Side-chain changes in an antibody Fv against a response regulator receiver domain

The target was a response regulator receiver domain protein from Rhodobacterales: MRILYLEDEAIIAMETVETLRDMGFEQIDMAYSLPAAEKFVAEALPDIALLDVNLSHGRTSFELGSRLLGEGVPVVFATGYASSSLPADPRATVIEKPVTPAALERALNSAACASEG

The starting binder was an antibody Fv: VH: QVQLQQSGPRLVRPSQTLSLTCAISGDSITSEPSLLNWIRQSPSRGLEWLGYTLYFNYWLNDYAVSVKSRITVNPDTSRNQFTLQLNSVTPEDTALYYCARWAVNSLYDYWGQGTLVTVSS VL: QSALTQPASVSGSPGQSITISCTGTSSDDERGNFRSWYQQHPDKAPKVLLYYVSYRPSGVSSRFSGSKSGNTASLTISGLQAEDQADYHCSSRGEGLRLVFGGGTKLTVL

Predicted complex (target, then binder):
């Protein structure tokens, strides 16, 4: 199973990668920017995506996430804001940062099940 | 494919600075997120992680508490290598020193061949 | 302070299974499942056997398997062979991305 992971904070990203490996993801496309994430997607669609919402320079991952959802890829958004304070694609799962391993596992499983249903 | 080649002195006098270099071939040190580590090994202490430098949108360093006041790890992207500097060495710093790269997307540890450094007068 | 505790030595005969333990303390086992195992033959660099308790990279024999219960991770080597005689190191994450090693275990194949 291949996951696209977008996060631009180095320590958070590397710790999350270790958690994803422990969960059994063998192919992790770690992207630290929207251009890097877009490059991975252009090469092949991921099976699931974990996208940090707020990125450098005021950019967000919402447009990328909506496109992936439209292609049938489950998406989990990670945000530092309360979910009620930001518009989110109703097709996506949203979790609040800081993300614990247990919360991450539940969110990824929920997103994957929803796309199958 | 990816290979790490170490170089540096094998004998260093007490109070001097130990400097080692790890050159990487077969891939760029900035091609993907990677931890570029220094680890040493001695009979009395076994394997001991010393520190890393990491490229992830910016360079980030971290060091073991036991050496934090004396250590610097620096990347050199133009030469595709990274270095260890350990200041004010004592005979307790005598060890076999390894560099190692953990590459996030390719999921492999790559290790250098090791450099035995003796600290004595 | 934080340490990973391994037995200093273990031994076994060809064909047997052996297990090497690695026990952490709560202060150095912050993420629970971040244990790695390395094999080191004399005069060679360590080589990774297992990541994340039980993940075996391509090219590592299926005779090597891992598990964890509480703060204790275990490396099991089944069908012991002469070439398995080596030093075995466990590691875990400390704070952040720091790396912590155990004291190592010398495996003797009788």
């Amino acid at each position: 199973m291949r996951i696209l992971y977008l996060e631009d904070e180095a320590i958070i990203a590397m710790e999350t990668v270790e958690t994803l490996r422990d969960m059994g993801f063998e192919q992790i496309d770690m992207a630290y920017s929207l251009p890097a994430a877009e490059k991975f997607v252009a090469e092949a669609l991921p099976d699931i995506a974990l996208l940090d919402v707020n990125l450098s320079h005021g950019r967000t991952s919402f447009e990328l996430g909506s496109r992936l959802l439209g292609e049938g890829v489950p998406v989990v958004f990670a945000t530092g804001y309360a979910s009620s304070s930001l518009p989110a694609d109703p097709r996506a799962t949203v979790i609040e940062k800081p993300v614990t391993p247990a919360a991450l596992e539940r969110a990824l499983n929920s997103a994957a099940c929803a796309s199958e249903g | 494919q990816v290979q790490l080649q170490q170089s540096g002195p094998r004998l260093v006098r007490p109070s001097q600075t130990l400097s080692l270099t790890c050159a990487i071939s077969g891939d760029s040190i900035t091609s993907e997120p990677s931890l570029l580590n220094w680890i040493r090994q001695s009979p009395s202490r076994g394997l001991e992680w010393l520190g890393y430098t990491l490229y992830f949108n910016y360079w980030l360093n971290d060091y073991a508490v036991s050496v934090k006041s004396r250590i610097t790890v620096n990347p050199d992207t133009s030469r595709n290598q990274f270095t260890l500097q350990l200041n004010s060495v004592t005979p307790e710093d005598t060890a076999l020193y390894y560099c190692a790269r953990w590459a996030v997307n390719s999921l492999y540890d790559y290790w250098g061949q090791g450099t035995l450094v003796t600290v004595s007068s | 302070q934080s340490a990973l505790t391994q037995p200093a030595s273990v031994s076994g005969s060809p064909g047997q299974s052996i297990t090497i333990s690695c026990t952490g303390t709560s202060s150095d086992d912050e993420r629970g499942n971040f244990r790695s195992w390395y094999q080191q033959h004399p005069d060679k660099a360590p080589k990774v056997l297992l990541y994340y308790v039980s993940y075996r990279p391509s090219g590592v024999s299926s005779r090597f398997s891992g598990s964890k219960s509480g703060n204790t991770a275990s490396l099991t080597i089944s069908g012991l062979q002469a070439e398995d005689q080596a030093d075995y190191h466990c590691s875990s994450r400390g704070e952040g991305l720091r790396l912590v090693f155990g004291g190592g275990t010398k495996l003797t194949v009788l």

The site centred on a target helix running from Ala10 to Met23, which offered nonpolar Ile11, Met14 and Val17 alongside charged Glu15, Glu18, Arg21 and Asp22. Nearby strands and loops contributed Glu7 to Glu9, Ile28, Met30 and Tyr32. Numbering is sequential along each chain, without an antibody scheme, and binder residues are marked heavy-chain or light-chain. All structures and binding effects were model predictions, so experiments might show otherwise.

The first variant changed heavy-chain asparagine 57 to serine and light-chain leucine 97 to glutamine. Placed in the starting design, the pair shifted predicted binding very unfavorably. The asparagine, in CDR-H2, had rested against target Tyr32, and the leucine, in CDR-L3, against Ile11 and Met14. No reliable bound structure emerged. A polar amide may have suited that nonpolar patch poorly, but the two effects could not be separated.

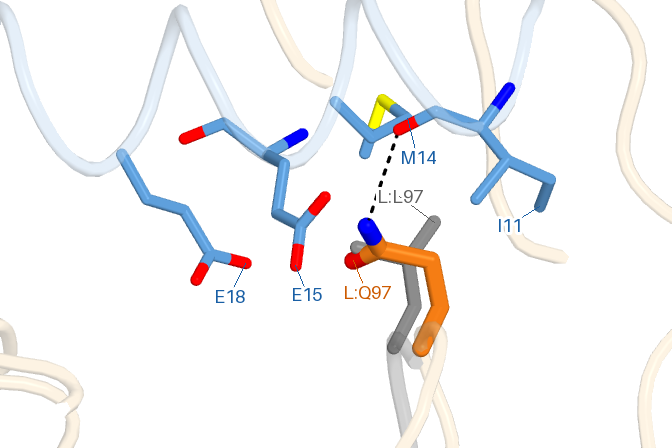
Light-chain leucine 97 to glutamine near target Ile11 and Met14, with the old side chain gray, the new one orange and target residues blue. Dashes in these pictures mark polar contacts in a single prediction; the description keeps to bonds found in a majority of the models.

For heavy-chain tyrosine 52 to glutamate, the predicted outcome was a large loss of affinity. This CDR-H2 tyrosine had only grazed target Ile11, yet the variant could not be placed with confidence. The ring may have supported neighbouring loops, or a charge may have been costly there.

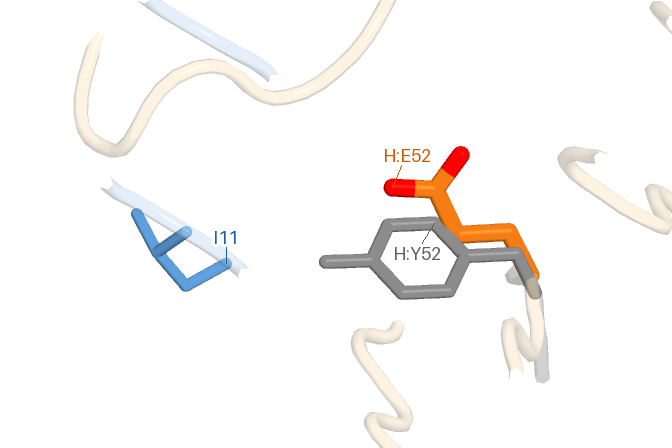
Heavy-chain tyrosine 52 to glutamate beside target Ile11, overlaid on the earlier design's pose.

Following heavy-chain asparagine 105 to glycine and light-chain phenylalanine 34 to leucine, the target was expected to be bound worse than by the starting design. The CDR-H3 asparagine had hydrogen-bonded to the backbone of target Met30, and the CDR-L1 ring had lain against Glu18. Either loss could have mattered, and the new arrangement was uncertain.

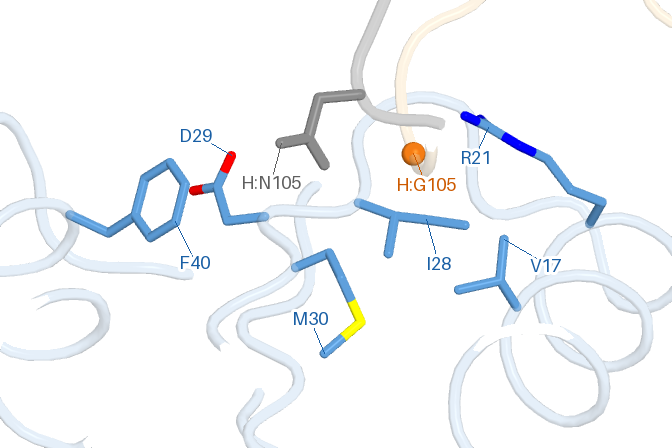
Heavy-chain asparagine 105 to glycine near target Arg21, Ile28 and Met30.

Following heavy-chain asparagine 57 to glycine, the complex showed greatly improved predicted binding. Glycine gave up most of the packing against target Tyr32, but other residues moved in. Heavy-chain Pro33 packed against Tyr32, heavy-chain Tyr55 hydrogen-bonded to it, and heavy-chain Tyr58 bonded to the backbone of target Asp8. Glycine permits backbone angles that most residues resist, and probably let CDR-H2 settle differently. This variant became the best design so far.

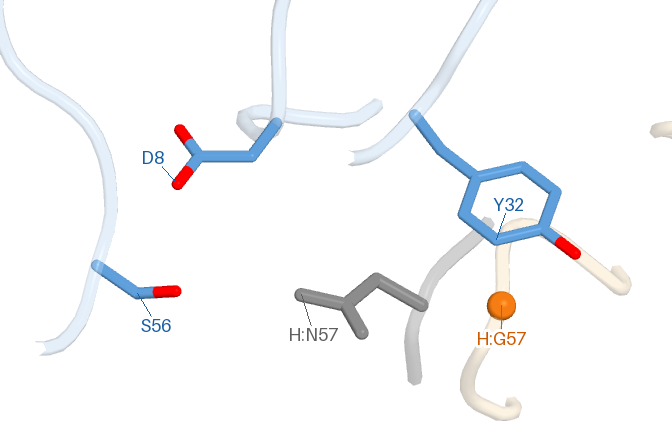
Heavy-chain asparagine 57 to glycine near target Asp8 and Tyr32.

Light-chain tyrosine 55 to arginine and light-chain glycine 96 to asparagine, placed in that design, shifted predicted binding favorably. The CDR-L2 tyrosine had made no lasting contact, whereas arginine hydrogen-bonded to the backbone of target Asp22, where its positive charge may also have suited the acidic surroundings. The CDR-L3 asparagine brushed target Ile11, as glycine had, and also Glu15. Elsewhere, heavy-chain Pro33 moved from target Tyr32 to Met14 and Met30, and heavy-chain Trp102 reached Glu18, while heavy-chain Tyr58 and Val104 lost their hydrogen bonds to Asp8 and Arg21. Neither change could be credited alone. Both were carried forward, with heavy-chain Gly57, as the best design so far.

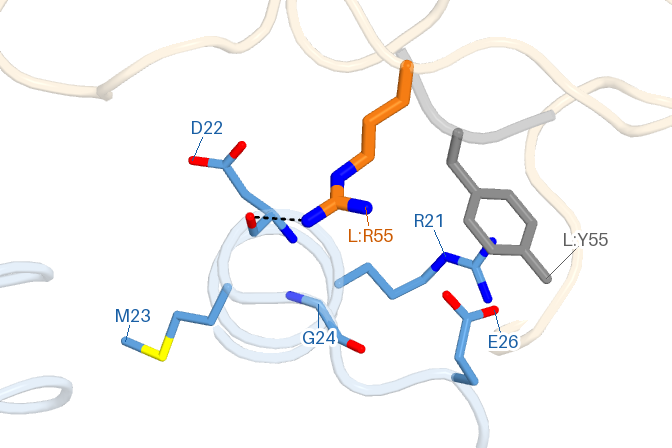
Light-chain tyrosine 55 to arginine near target Arg21, Asp22 and Glu26.

For heavy-chain leucine 54 to serine, the prediction was a large loss of affinity. The CDR-H2 leucine had only skimmed target Ala10, Ile11 and Met14, but with serine there was no dependable pose. Its nonpolar bulk may have filled space between loop and helix that a small hydroxyl group could not.

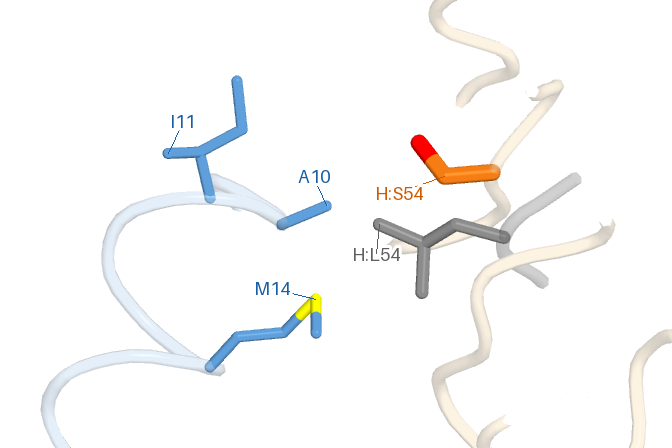
Heavy-chain leucine 54 to serine near target Ala10, Ile11 and Met14.

With heavy-chain leucine 54 changed to tyrosine and heavy-chain phenylalanine 56 to glutamine, the target was predicted to be bound far worse than by the best design so far. The phenylalanine had nestled among target Glu7 to Ala10, Ala13, Met14, Met30 and Tyr32, and the variant found no convincing fit. Losing that broad aromatic contact was a plausible cause, although the larger tyrosine could also have crowded the helix.

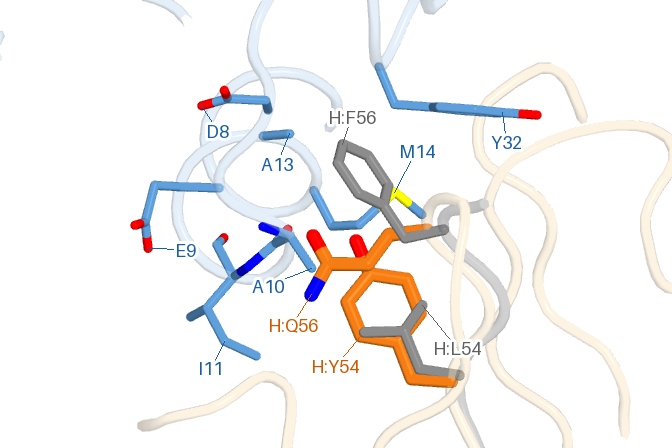
Heavy-chain leucine 54 to tyrosine and phenylalanine 56 to glutamine, overlaid on the earlier pose near target Ala10, Met14 and Tyr32.

After light-chain tyrosine 51 to phenylalanine and light-chain leucine 97 to tyrosine, the modelled complex showed severely impaired binding. The first change, in the framework, removed a faint contact with target Arg21. The second kept packing against Met14 and added hydrogen bonds to the backbone of Met14 and Glu15, but gave up packing against Ile11 and Glu15. Heavy-chain Pro33 also slipped back to target Tyr32, and heavy-chain Trp102 left Glu18. The bulkier CDR-L3 residue may have nudged the whole Fv, at a cost the new bonds did not repay.

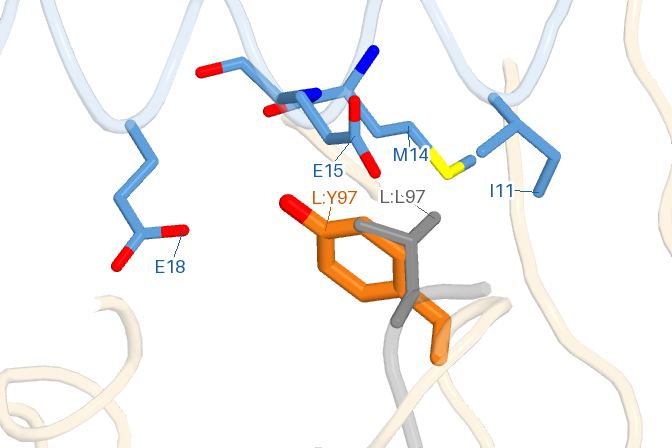
Light-chain leucine 97 to tyrosine near target Ile11, Met14 and Glu15.

Heavy-chain proline 33 to methionine and heavy-chain leucine 54 to valine, introduced into the best design so far, shifted computed binding very unfavorably. The CDR-H1 proline had sat against target Met14 and Met30, and the new contacts could not be defined. Methionine may have loosened a loop that proline held rigid, or the shorter, branched valine may have fitted poorly.

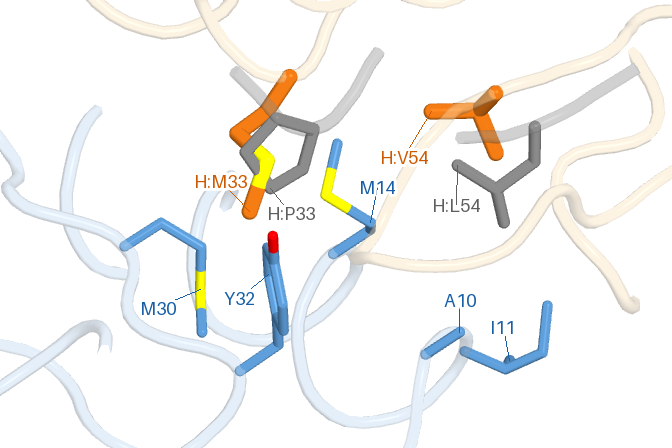
Heavy-chain proline 33 to methionine and leucine 54 to valine, overlaid on the earlier pose near target Ile11, Met14 and Met30.

For heavy-chain leucine 54 to methionine with heavy-chain valine 104 to tyrosine, the predicted outcome was a steep fall in affinity. Methionine packed more closely than leucine against target Ala10, Ile11 and Met14. In CDR-H3, tyrosine kept Met14 and gained hydrogen bonds to Glu18 and, through its backbone, Arg21, but abandoned the valine's contacts with Val17, Ile28 and Met30. Heavy-chain Trp102 lost its packing too. The ring was perhaps too large for the valine's nonpolar niche, though the methionine could have shared the blame.

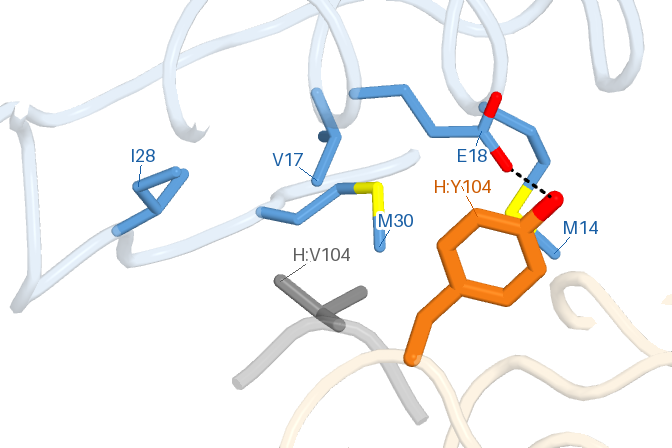
Heavy-chain valine 104 to tyrosine near target Met14, Val17, Glu18, Ile28 and Met30.

Following heavy-chain proline 33 to tryptophan and heavy-chain serine 34 to leucine, the target was expected to be bound much less well. Proline had packed against both target Met14 and Met30, with serine just reaching Met14. No trustworthy complex resulted, possibly because two enlarged neighbours in CDR-H1 left too little room for the helix.

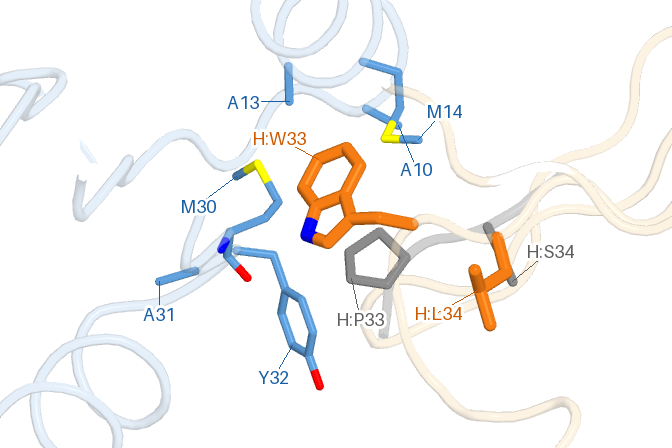
Heavy-chain proline 33 to tryptophan and serine 34 to leucine, overlaid on the earlier pose near target Met14, Met30 and Tyr32.

Following light-chain tyrosine 51 to glutamine, the complex showed essentially unchanged predicted binding. The tyrosine's glancing contact with target Arg21 disappeared, as did the packing of heavy-chain Leu107 there. In return, the backbone of heavy-chain Val104 bonded to Arg21, and heavy-chain Trp102 reached Val17. This framework ring appeared dispensable, but the change was not kept.

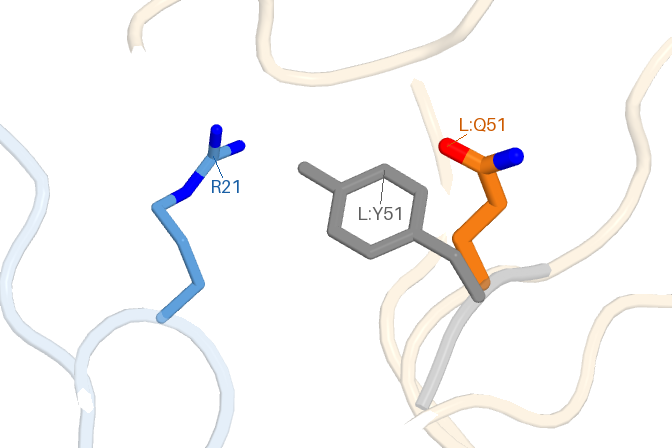
Light-chain tyrosine 51 to glutamine beside target Arg21.

Heavy-chain proline 33 to phenylalanine, placed alone in the best design so far, shifted predicted binding sharply for the worse. The ring retained target Met14 and Met30 and added Tyr32. However, heavy-chain Trp102 lost Met14, and heavy-chain Val104 lost Ile28 and Met30. Extra bulk here seemed to displace CDR-H3, a reading consistent with the methionine and tryptophan variants.

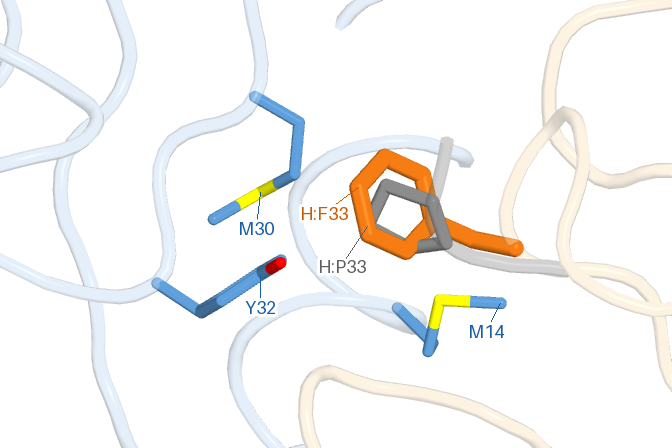
Heavy-chain proline 33 to phenylalanine near target Met14, Met30 and Tyr32.

For heavy-chain glycine 57 to threonine, the computed outcome was a large loss of affinity. Threonine restored packing against target Tyr32, but heavy-chain Phe56 lost Glu9 and Met14, and heavy-chain Val104 lost Met30. As with the original asparagine, a side chain here apparently cost more in loop fit than its own contact was worth.

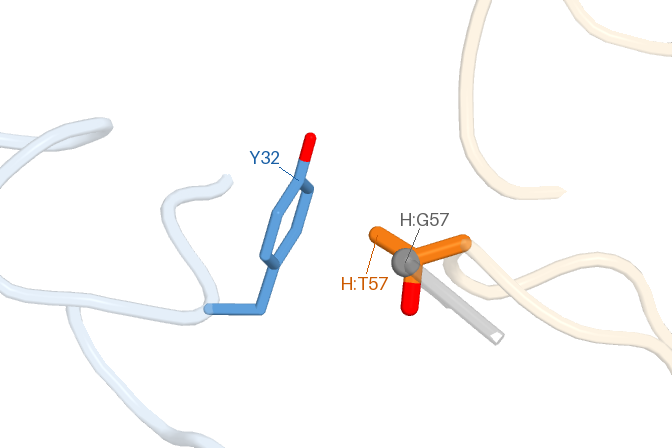
Heavy-chain glycine 57 to threonine beside target Tyr32.

After light-chain leucine 97 to aspartate, the target was predicted to be bound far more weakly. Leucine had covered target Ile11, Met14 and Glu15, and aspartate yielded no reliable pose. It probably brought a charge against nonpolar surface while repelling Glu15. The glutamine and tyrosine variants, though each had a second change, also fitted a preference for leucine.

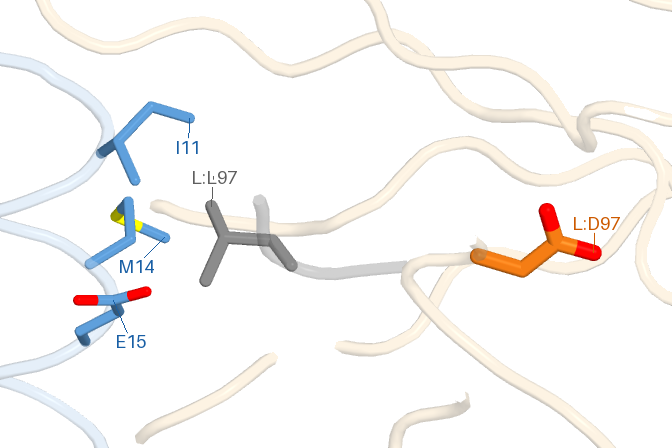
Light-chain leucine 97 to aspartate, overlaid on the earlier pose near target Ile11, Met14 and Glu15.

With heavy-chain tryptophan 102 changed to phenylalanine, the modelled complex bound about as well as before. The smaller CDR-H3 ring still lay against target Met14 and Glu18, although heavy-chain Leu107 lost Arg21. Either aromatic seemed sufficient, and tryptophan was retained.

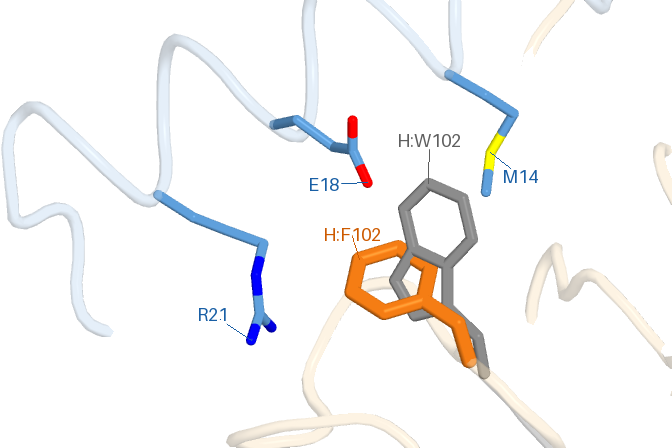
Heavy-chain tryptophan 102 to phenylalanine near target Met14, Glu18 and Arg21.

Heavy-chain asparagine 105 to serine left predicted binding about where it was. Asparagine had bonded to the backbone of target Ile28 and, through its own backbone, to Arg21, whereas serine merely brushed Arg21. New hydrogen bonds to Arg21 from heavy-chain Val104 and light-chain Arg55 may have compensated. The change was not adopted. It suggested that the earlier glycine variant had suffered from added flexibility or its light-chain change, more than from the missing amide.

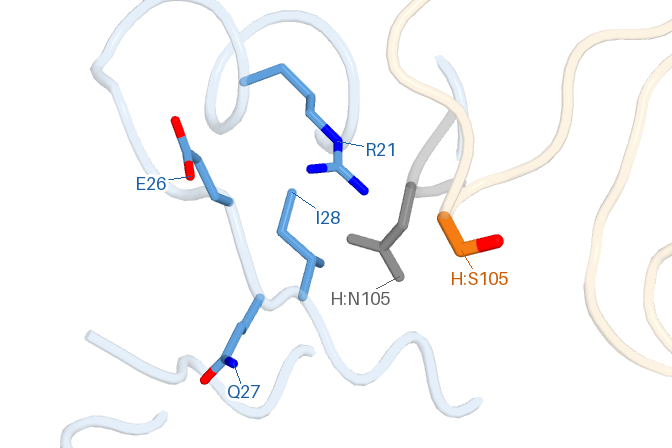
Heavy-chain asparagine 105 to serine near target Arg21 and Ile28.

The best design overall carried heavy-chain asparagine 57 to glycine, light-chain tyrosine 55 to arginine and light-chain glycine 96 to asparagine. It was predicted to bind far better than the start, through a confidently modelled interface.

Its sequence was: VH: QVQLQQSGPRLVRPSQTLSLTCAISGDSITSEPSLLNWIRQSPSRGLEWLGYTLYFGYWLNDYAVSVKSRITVNPDTSRNQFTLQLNSVTPEDTALYYCARWAVNSLYDYWGQGTLVTVSS VL: QSALTQPASVSGSPGQSITISCTGTSSDDERGNFRSWYQQHPDKAPKVLLYYVSRRPSGVSSRFSGSKSGNTASLTISGLQAEDQADYHCSSRGENLRLVFGGGTKLTVL

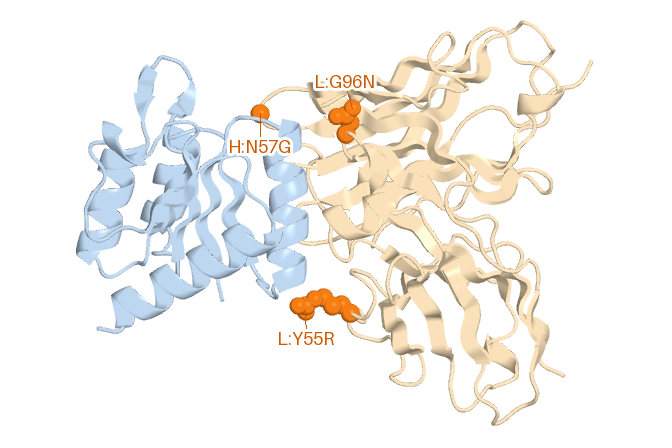
The whole final complex, with the target pale blue, the binder pale orange and side chains that differ from the start as orange spheres.

Taken together, the predictions favored a close nonpolar fit around target Ile11, Met14 and Met30. In the heavy chain, that meant aromatic Phe56 beside Gly57, compact Pro33 and Val104, tryptophan or phenylalanine at 102, and Tyr52 and Leu54 retained despite their slight contacts. In the light chain, it meant aliphatic Leu97. Along the acidic side of the helix, the favored design paired light-chain Arg31 with target Glu15, light-chain Arg93 with Glu18, and light-chain Arg55 with the Asp22 backbone, though none was tested alone. Light-chain position 51 tolerated glutamine, and heavy-chain position 105 tolerated serine. The predictions argued against polar or acidic replacements facing the nonpolar patch, and against larger side chains that gained contacts of their own at their neighbours' expense.